# Reading an antibody interface with the DVL-3 DIX domain

The starting design was an antibody Fv directed at the DIX domain of human dishevelled homolog DVL-3.

Starting design: VH: QVQLQESGPGLVKPSETLSLTCTVSGFSVSGDNWHWVRQAPGKGLEWLGVILIGGETYYNTPFTSRLTISVDTSKNQFSLKLSSVTAADTAVYYCARQPYFGLDHWGQGTLVTVSS VL: EIVLTQSPDFQSVTPKEKVTITCRASQSVHYELHWYQQKPDQSPKLLIKHATTLASGIPSRFSGSGSGTDFTLTINSLEAEDAATYYCQQGFEAPQTFGQGTKLEIK

Target: MGETKIIYHLDGQETPYLVKLPLPAERVTLADFKGVLQRPSYKFFFKSMDDDFGVVKEEISDDNAKLPCFNGRVVSWLVSAE

This is the structural model for those sequences.
């Protein structure tokens, strides 16, 4: 089984957390990440590549969506919705 | 190897506070999510709540006003306090670890009886 | 709150037979469904994580399937030691919930 490294920042904290999900990068979904983190009132932003603007923070809200991965890692920012 | 051990009084009087501690060995308490689950005699499992990495807590709906889960990193422990107990709170209480998917390590459980 | 309903509540089975236990969620929990075995006077033990993945040290006669709202635990050839109560649990969102349990007995 492969492994996916996810680096995530909570509410703008400068020092991120690192989690290693025991799933290959091509299979990891937002639902999997939510199941590990258990933070239902957060919005999830991911480092993503936009054709026009380059690197952006993209909100992903589709639980079935695969997470964007760069150099073997997913980079995320979690923002409290309330 | 990871081990979890619940400890605390086995008998608590009605209206008082039930207080339990889970001692974690073989792993840092600050590295995972930690759950409390209970089981009334002859009944199923009831999820009480979780303390997450970073200290945020979530509690099952019936317990939001009575339950506190906390962590003590210096002792490598996490704790449960349940206030205003009644006989309905008599149960075996388990602590459990969530590293990724599922609760992969459980304590052996401790029976708490609420009685005069 | 996500309600998990197991079927059956109890089942009496003969060794070597195939056993199927189902768990239905009131809304999608994706793959975040886990199965536990609990023998009398013991703590629950994780059997299947993430709907289909066998937990460490669990015999290969156990398997899990399903996603979304409908999940199945299968014991391919029942052993006498498999007499226990089985629970499903959703770990998708708090408050986390357990099914009501399925008790297996040996005939």
């Amino acid at each position: 089984m492969g492994e996916t490294k996810i680096i995530y920042h909570l509410d703008g904290q400068e020092t991120p957390y690192l989690v290693k999900l025991p799933l290959p990068a091509e299979r990891v979904t937002l639902a999997d990440f939510k199941g590990v983190l258990q933070r239902p009132s957060y919005k999830f932003f991911f480092k993503s590549m936009d054709d026009d603007f380059g690197v952006v923070k993209e909100e992903i809200s589709d639980d079935n969506a695969k997470l964007p991965c760069f150099n073997g890692r997913v980079v995320s920012w979690l923002v409290s919705a309330e | 190897q990871v081990q979890l051990q619940e400890s605390g009084p086995g008998l608590v009087k009605p209206s008082e506070t039930l207080s339990l501690t889970c001692t974690v060995s073989g792993f840092s308490v600050s590295g995972d999510n930690w759950h409390w689950v209970r089981q009334a005699p002859g009944k199923g499992l009831e999820w009480l709540g979780v303390i997450l990495i970073g200290g945020e807590t979530y509690y099952n709906t019936p317990f939001t006003s009575r339950l506190t889960i906390s962590v003590d990193t210096s002792k490598n422990q996490f704790s449960l306090k349940l206030s205003s107990v009644t006989a309905a709170d008599t149960a075996v209480y388990y602590c459990a670890r969530q590293p990724y998917f599922g609760l992969d390590h459980w304590g052996q459980g401790t029976l708490v009886t609420v009685s005069s | 709150e996500i309600v998990l309903t197991q079927s059956p509540d109890f089942q009496s089975v003969t060794p070597k037979e195939k056993v199927t236990i189902t768990c239905r969620a009131s809304q999608s929990v994706h793959y975040e469904l886990h199965w536990y075995q609990q023998k009398p006077d013991q703590s629950p033990k994780l059997l299947i994580k993430h709907a289909t993945t066998l937990a460490s040290g669990i015999p290969s006669r156990f398997s899990g399937s399903g996603s979304g709202t409908d999940f199945t635990l299968t014991i391919n050839s029942l052993e006498a030691e498999d007499a226990a109560t089985y629970y499903c649990q959703q770990g998708f969102e708090a408050p986390q919930t357990f099914g009501q349990g399925t008790k297996l007995e040996i005939k």

All structures and binding outcomes described here were computed, not measured. Residues are numbered sequentially along each chain rather than by an antibody scheme, and binder positions are marked VH or VL.

The Fv sat over the target helix spanning A31 to L37 and the loop after it. VH N33 and Q98 hydrogen-bonded to the helix backbone, while VL H30, E32 and F92 lay along the helix. To one side, VH Y100 and F101 covered target P22. To the other, VL G91 and Q96 hydrogen-bonded to target Q38, and CDR-H2 met target Y17, R39, P40 and Y42. Each mutant was compared with the parent sequence, meaning the best design up to that point.

## 1. VL E93D

Predicted affinity with VL E93D was essentially unaltered. In CDR-L3, the glutamate had only grazed target Q38, and the shorter aspartate only grazed target P40. Neither acid appeared to contribute much, and new contacts from VH Y58 to target R39 and VL F92 to target D63 brought no net benefit. The edit was not kept.

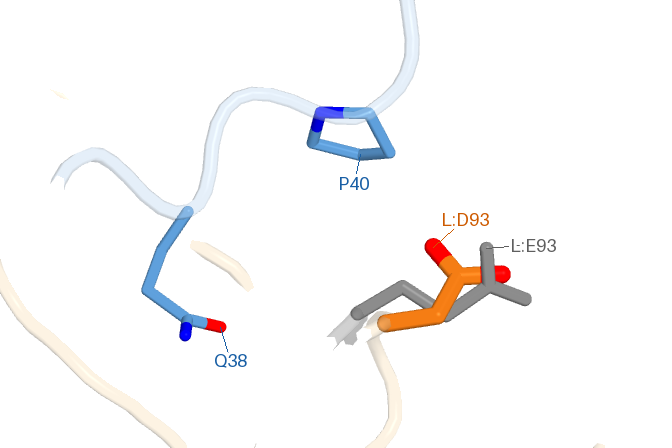
VL E93D near target Q38 and P40, with the old side chain in gray, the new one in orange and target residues in blue. Throughout, dashed lines are the polar contacts of just the one model drawn; the discussion ignores those that don't recur across predictions.

## 2. VH F101G

With VH F101G, the binder was predicted to grip the target far worse. This CDR-H3 phenylalanine had rested against target P22, L23, D32 and V36, and the mutant could not be placed reliably. Glycine probably left that largely nonpolar patch uncovered and may also have loosened the loop. The phenylalanine stayed.

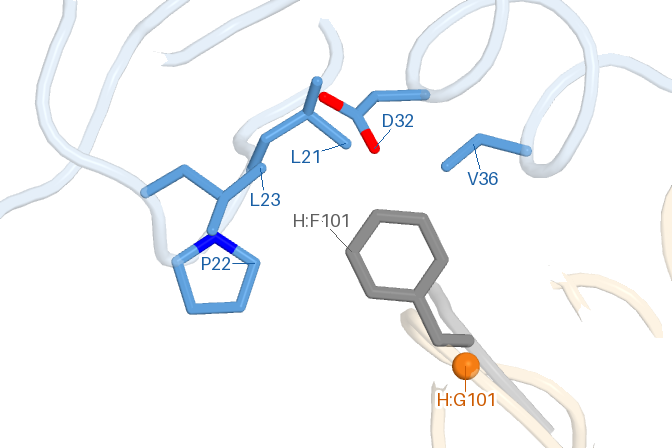
VH F101G with target P22, L23, D32 and V36.

## 3. VL E32R

VL E32R was likely to be highly detrimental to binding, relative to the parent sequence. The CDR-L1 glutamate had touched target G35 and lain near the like charge of target D32. Arginine might in principle have formed a salt bridge there, yet no dependable binding geometry emerged. Its long side chain may not have fitted so close to the helix, and the edit was discarded.

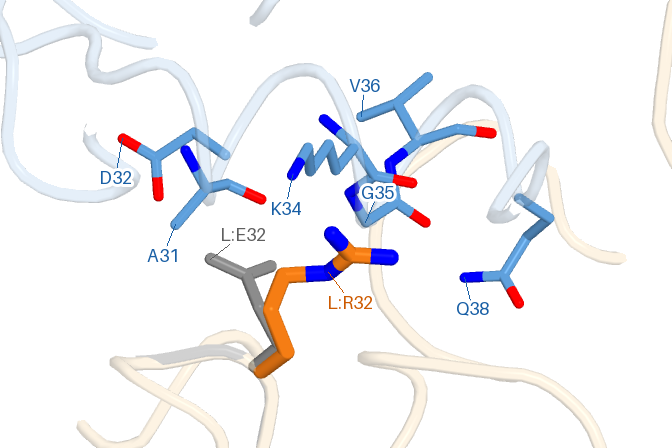
VL E32R laid onto the parent's pose, with target A31, D32, K34 and G35.

## 4. VH N33S

The VH N33S mutant brought no clear gain or loss in predicted binding. The CDR-H1 asparagine had hydrogen-bonded to the backbone of target V36, whereas the shorter serine made no lasting contact. That bond apparently added little, perhaps because bonding to water was nearly as favorable. The parent sequence kept asparagine.

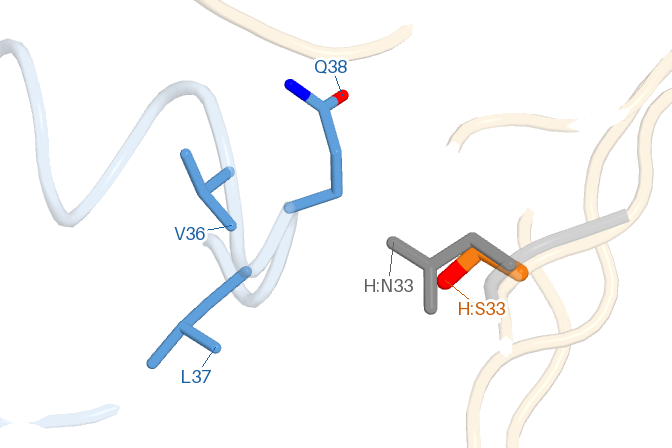
VH N33S beside target V36, L37 and Q38.

## 5. VH G54T and VH F101R

Predicted affinity with VH G54T and F101R was severely compromised. VH G54, in CDR-H2, had just brushed target Y17, while VH F101 had covered the patch around target L23 and V36. The mutant gave no convincing complex and was dropped. As with glycine, losing the ring was a plausible cause, but the threonine could also have contributed.

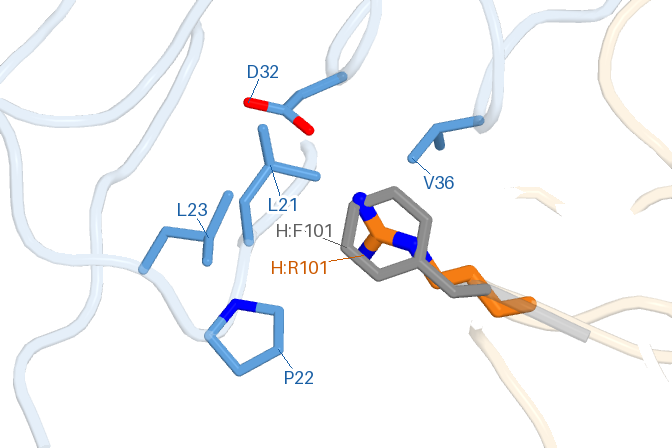
VH F101R with target P22, L23, D32 and V36.

## 6. VH G54I

With VH G54I alone, the modelled grip was far weaker. The binder's position became uncertain, which the glycine's faint contact with target Y17 did not explain. Glycine needs little room and permits unusual backbone angles, so a branched side chain may have crowded or distorted CDR-H2. The glycine was retained.

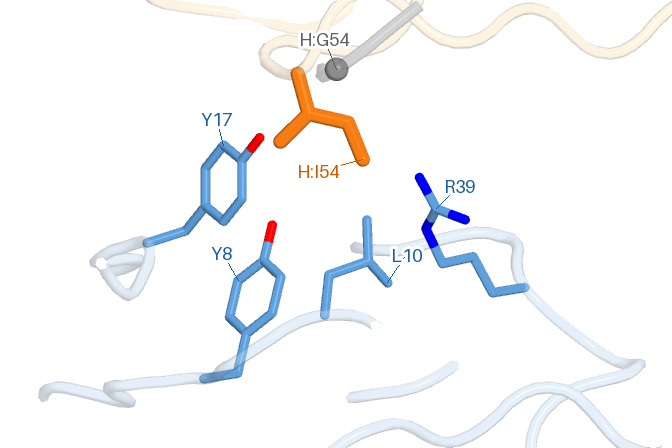
VH G54I near target Y8, L10, Y17 and R39.

## 7. VL Q96N

VL Q96N was likely to benefit binding, relative to the parent sequence. Both the old and the new amide at this CDR-L3 position hydrogen-bonded to target Q38, so the contacts did not account for the gain. Asparagine, shorter by a methylene, may have made the same bond with less flexibility to give up. The edit entered the parent sequence.

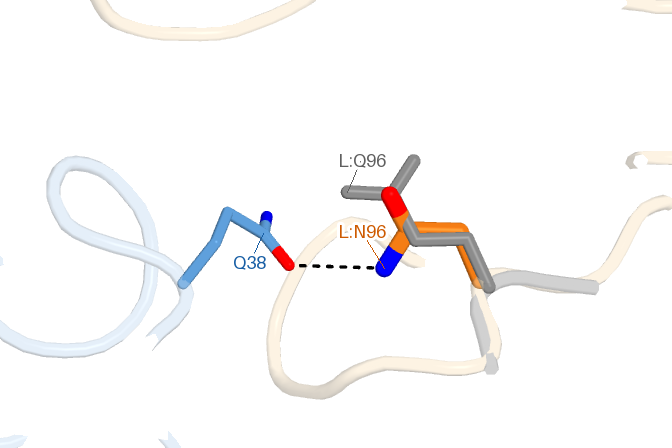
VL Q96N beside target Q38.

## 8. VH Q98L

The VH Q98L mutant was dropped, with far worse predicted binding. The CDR-H3 glutamine had hydrogen-bonded to the backbone of target G35 and V36, and with leucine no trustworthy arrangement was found. Backbone carbonyls near the end of a helix need hydrogen-bond donors, and leucine probably covered these without supplying one.

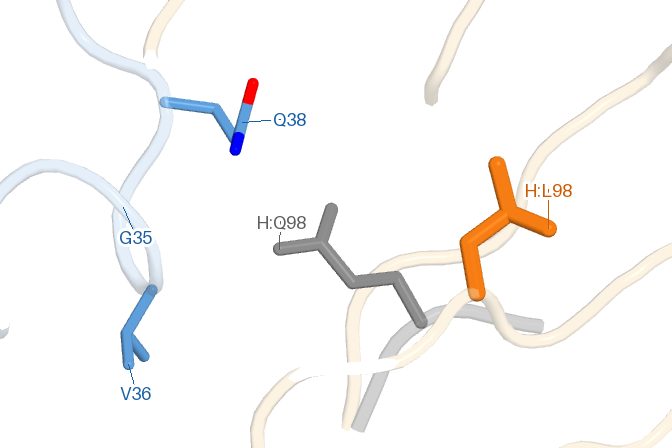
VH Q98L with target G35, V36 and Q38.

## 9. VL F92Y

Computed affinity fell sharply with VL F92Y. In the parent sequence, this CDR-L3 ring had lain against target A31, K34 and D63. Tyrosine instead hydrogen-bonded to target R39 and D63 and leaned on that arginine.

Meanwhile, target R39 lost its salt bridge with VH E56, its bond to the VH I53 backbone and its packing with VH L52. Fresh VH contacts with target L37 and Q38 did not compensate. The added hydroxyl seemed to have won its bonds at the expense of a better network, and the edit was rejected.

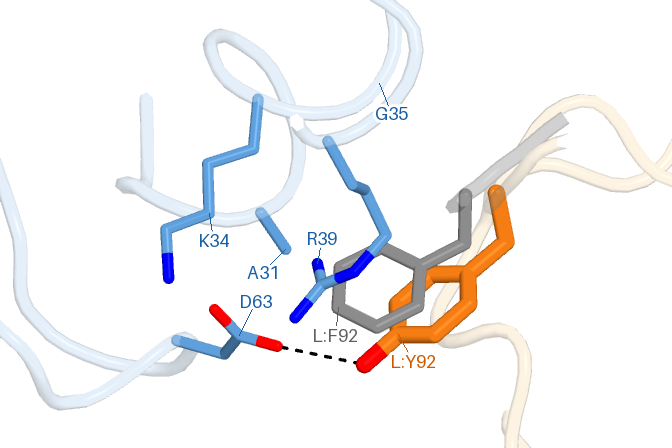
VL F92Y with target A31, K34, R39 and D63.

## 10. VL E32K

With VL E32K, the binder was expected to hold the target far less well. The glutamate now lay against target A31, still close to target D32, while the lysine mutant had no well-defined placement and was set aside. Lysine thus echoed arginine, suggesting that long, positive side chains did not suit this site despite the neighboring acid.

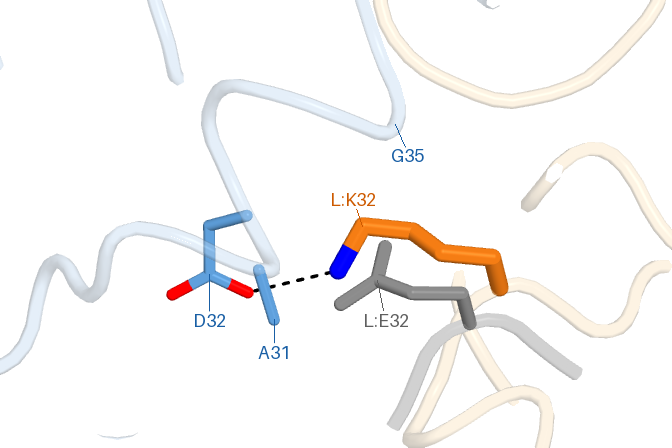
VL E32K near target A31, D32 and G35.

## 11. VL F92V

VL F92V was likely to be detrimental to binding. Where phenylalanine had pressed against target A31, K34 and D63, valine only skimmed target A31, K34 and G35. VH Y100 also lost its contact with target V19. Valine preserved the nonpolar character but was probably too small to span this surface, so the ring stayed.

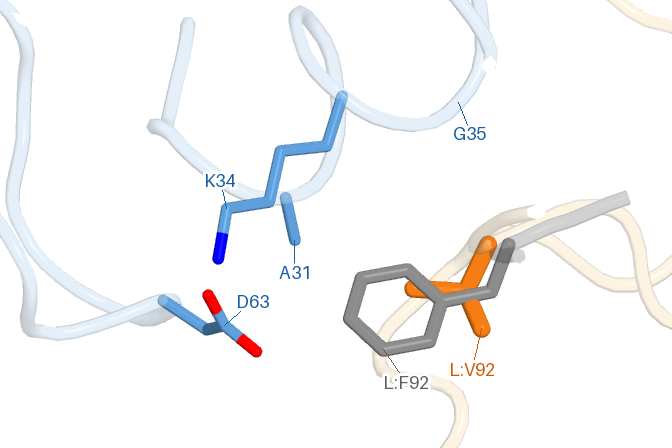
VL F92V with target A31, K34, G35 and D63.

## 12. VH Y100L and VL A94Q

The mutant combining VH Y100L and VL A94Q was a keeper, predicted to bind better. In CDR-H3, leucine retained the tyrosine's contact with target P22 but gave up target V19. In CDR-L3, alanine had scarcely reached target Q38, whereas glutamine hydrogen-bonded to that residue's backbone and rested on target P40. The longer polar side chain offered a plausible explanation, but neither edit was tested alone. Both entered the parent sequence.

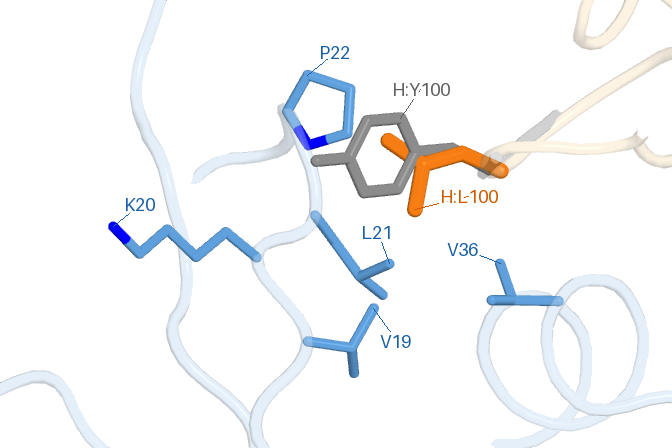
VH Y100L with target V19, P22 and V36.

## 13. VH E56I and VL N96T

Predicted affinity with VH E56I and VL N96T was greatly reduced. The CDR-H2 glutamate had formed a salt bridge with target R39 and a hydrogen bond with target Y42, residues that isoleucine hardly touched. Threonine lost the asparagine's bond to target Q38, and VL F92 slipped off target K34. Polar pairings vanished on both chains, so the cost could not be assigned to either edit. Neither was kept.

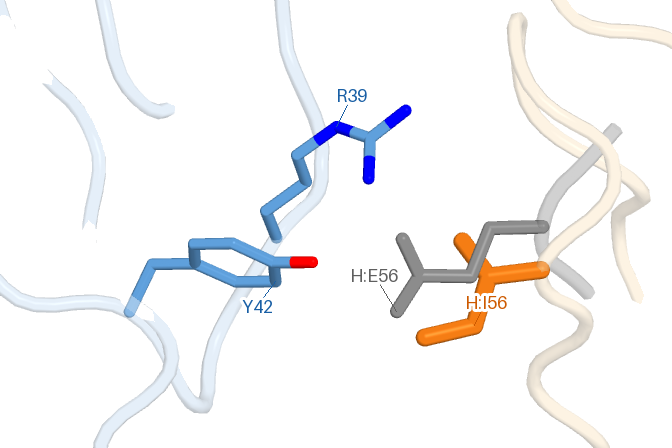
VH E56I beside target R39 and Y42.

## 14. VH L52Y and VH E56W

With VH L52Y and E56W, the binder was predicted to grip far worse. The leucine had nestled against target Q38 and R39, and the glutamate had paired with target R39 and Y42. The mutant yielded no credible complex and was discarded. Bulky rings may have overcrowded CDR-H2, and the salt bridge was no longer possible, but these effects could not be separated.

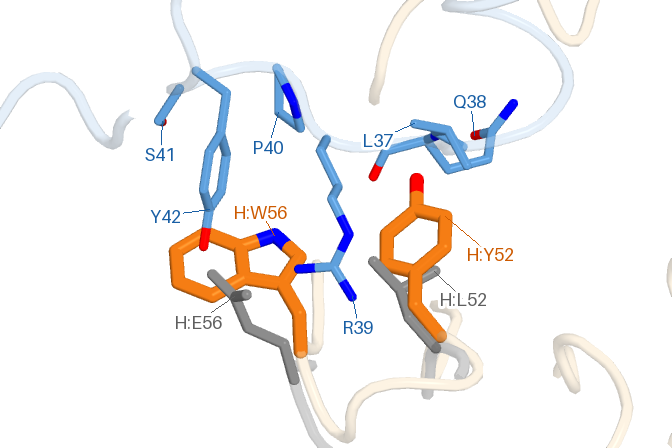
VH E56W and L52Y laid onto the parent's pose, with target L37 through Y42.

## 15. VL E32I

VL E32I was likely to be beneficial, relative to the parent sequence. The glutamate had touched target A31 near the negative charge of target D32, while isoleucine settled against target G35. Elsewhere, VH Q98 gained a hydrogen bond to target Q38 and VH L100 reached target V36, although VH F101 lost target P22 and L23.

Taken with arginine and lysine, this suggested that a compact, nonpolar residue relieved the repulsion without forcing a long, charged chain against the helix. The edit was kept.

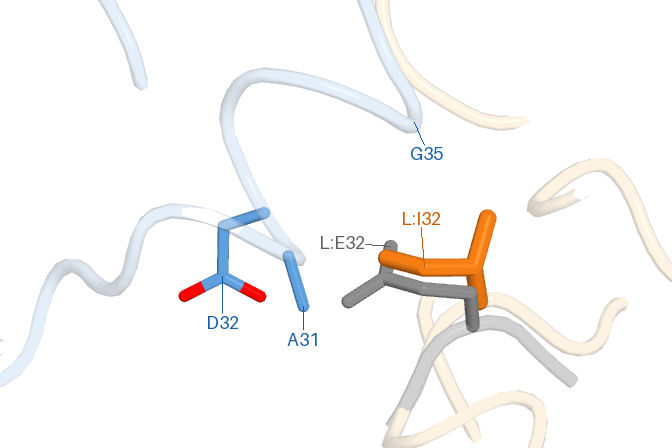
VL E32I near target A31, D32 and G35.

## The final design and what the target wanted

The best design carried VH Y100L together with VL E32I, A94Q and Q96N. It was predicted to bind far better than the starting design, and its interface was modelled with confidence.

Final design: VH: QVQLQESGPGLVKPSETLSLTCTVSGFSVSGDNWHWVRQAPGKGLEWLGVILIGGETYYNTPFTSRLTISVDTSKNQFSLKLSSVTAADTAVYYCARQPLFGLDHWGQGTLVTVSS VL: EIVLTQSPDFQSVTPKEKVTITCRASQSVHYILHWYQQKPDQSPKLLIKHATTLASGIPSRFSGSGSGTDFTLTINSLEAEDAATYYCQQGFEQPNTFGQGTKLEIK

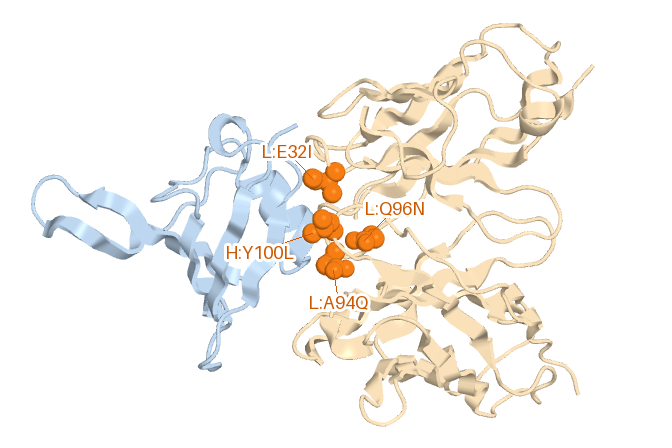
The whole final complex, with the target in pale blue, the binder in pale orange and side chains that differ from the start as orange spheres.

Along the target helix, the predictions favored nonpolar side chains of suitable size: isoleucine at VL 32 against target G35, phenylalanine at VL 92 over target A31 and K34, and phenylalanine at VH 101 on target D32 and V36. Leucine at VH 100 covered target P22 and V36, though it was favored only as part of a pair with VL Q94.

At the end of the helix and in the following loop, they favored polar partners. The amides of VH Q98, VL Q94 and VL N96 surrounded target Q38, with VH Q98 also bonding to the helix backbone. The acid at VH 56 engaged target R39 and Y42, while VH L52 and I53 also held that arginine. Glycine was preferred at VH 54, whereas VH 33 and VL 93 tolerated conservative edits.

The predictions argued against long, positive residues at VL 32, tyrosine or valine at VL 92, removal of the VH 101 ring, branching at VH 54 and leucine at VH 98. Both paired edits that removed VH E56 also fared badly. Overall, they favored a binder that fitted closely against the helix while preserving the polar network around target Q38 and R39.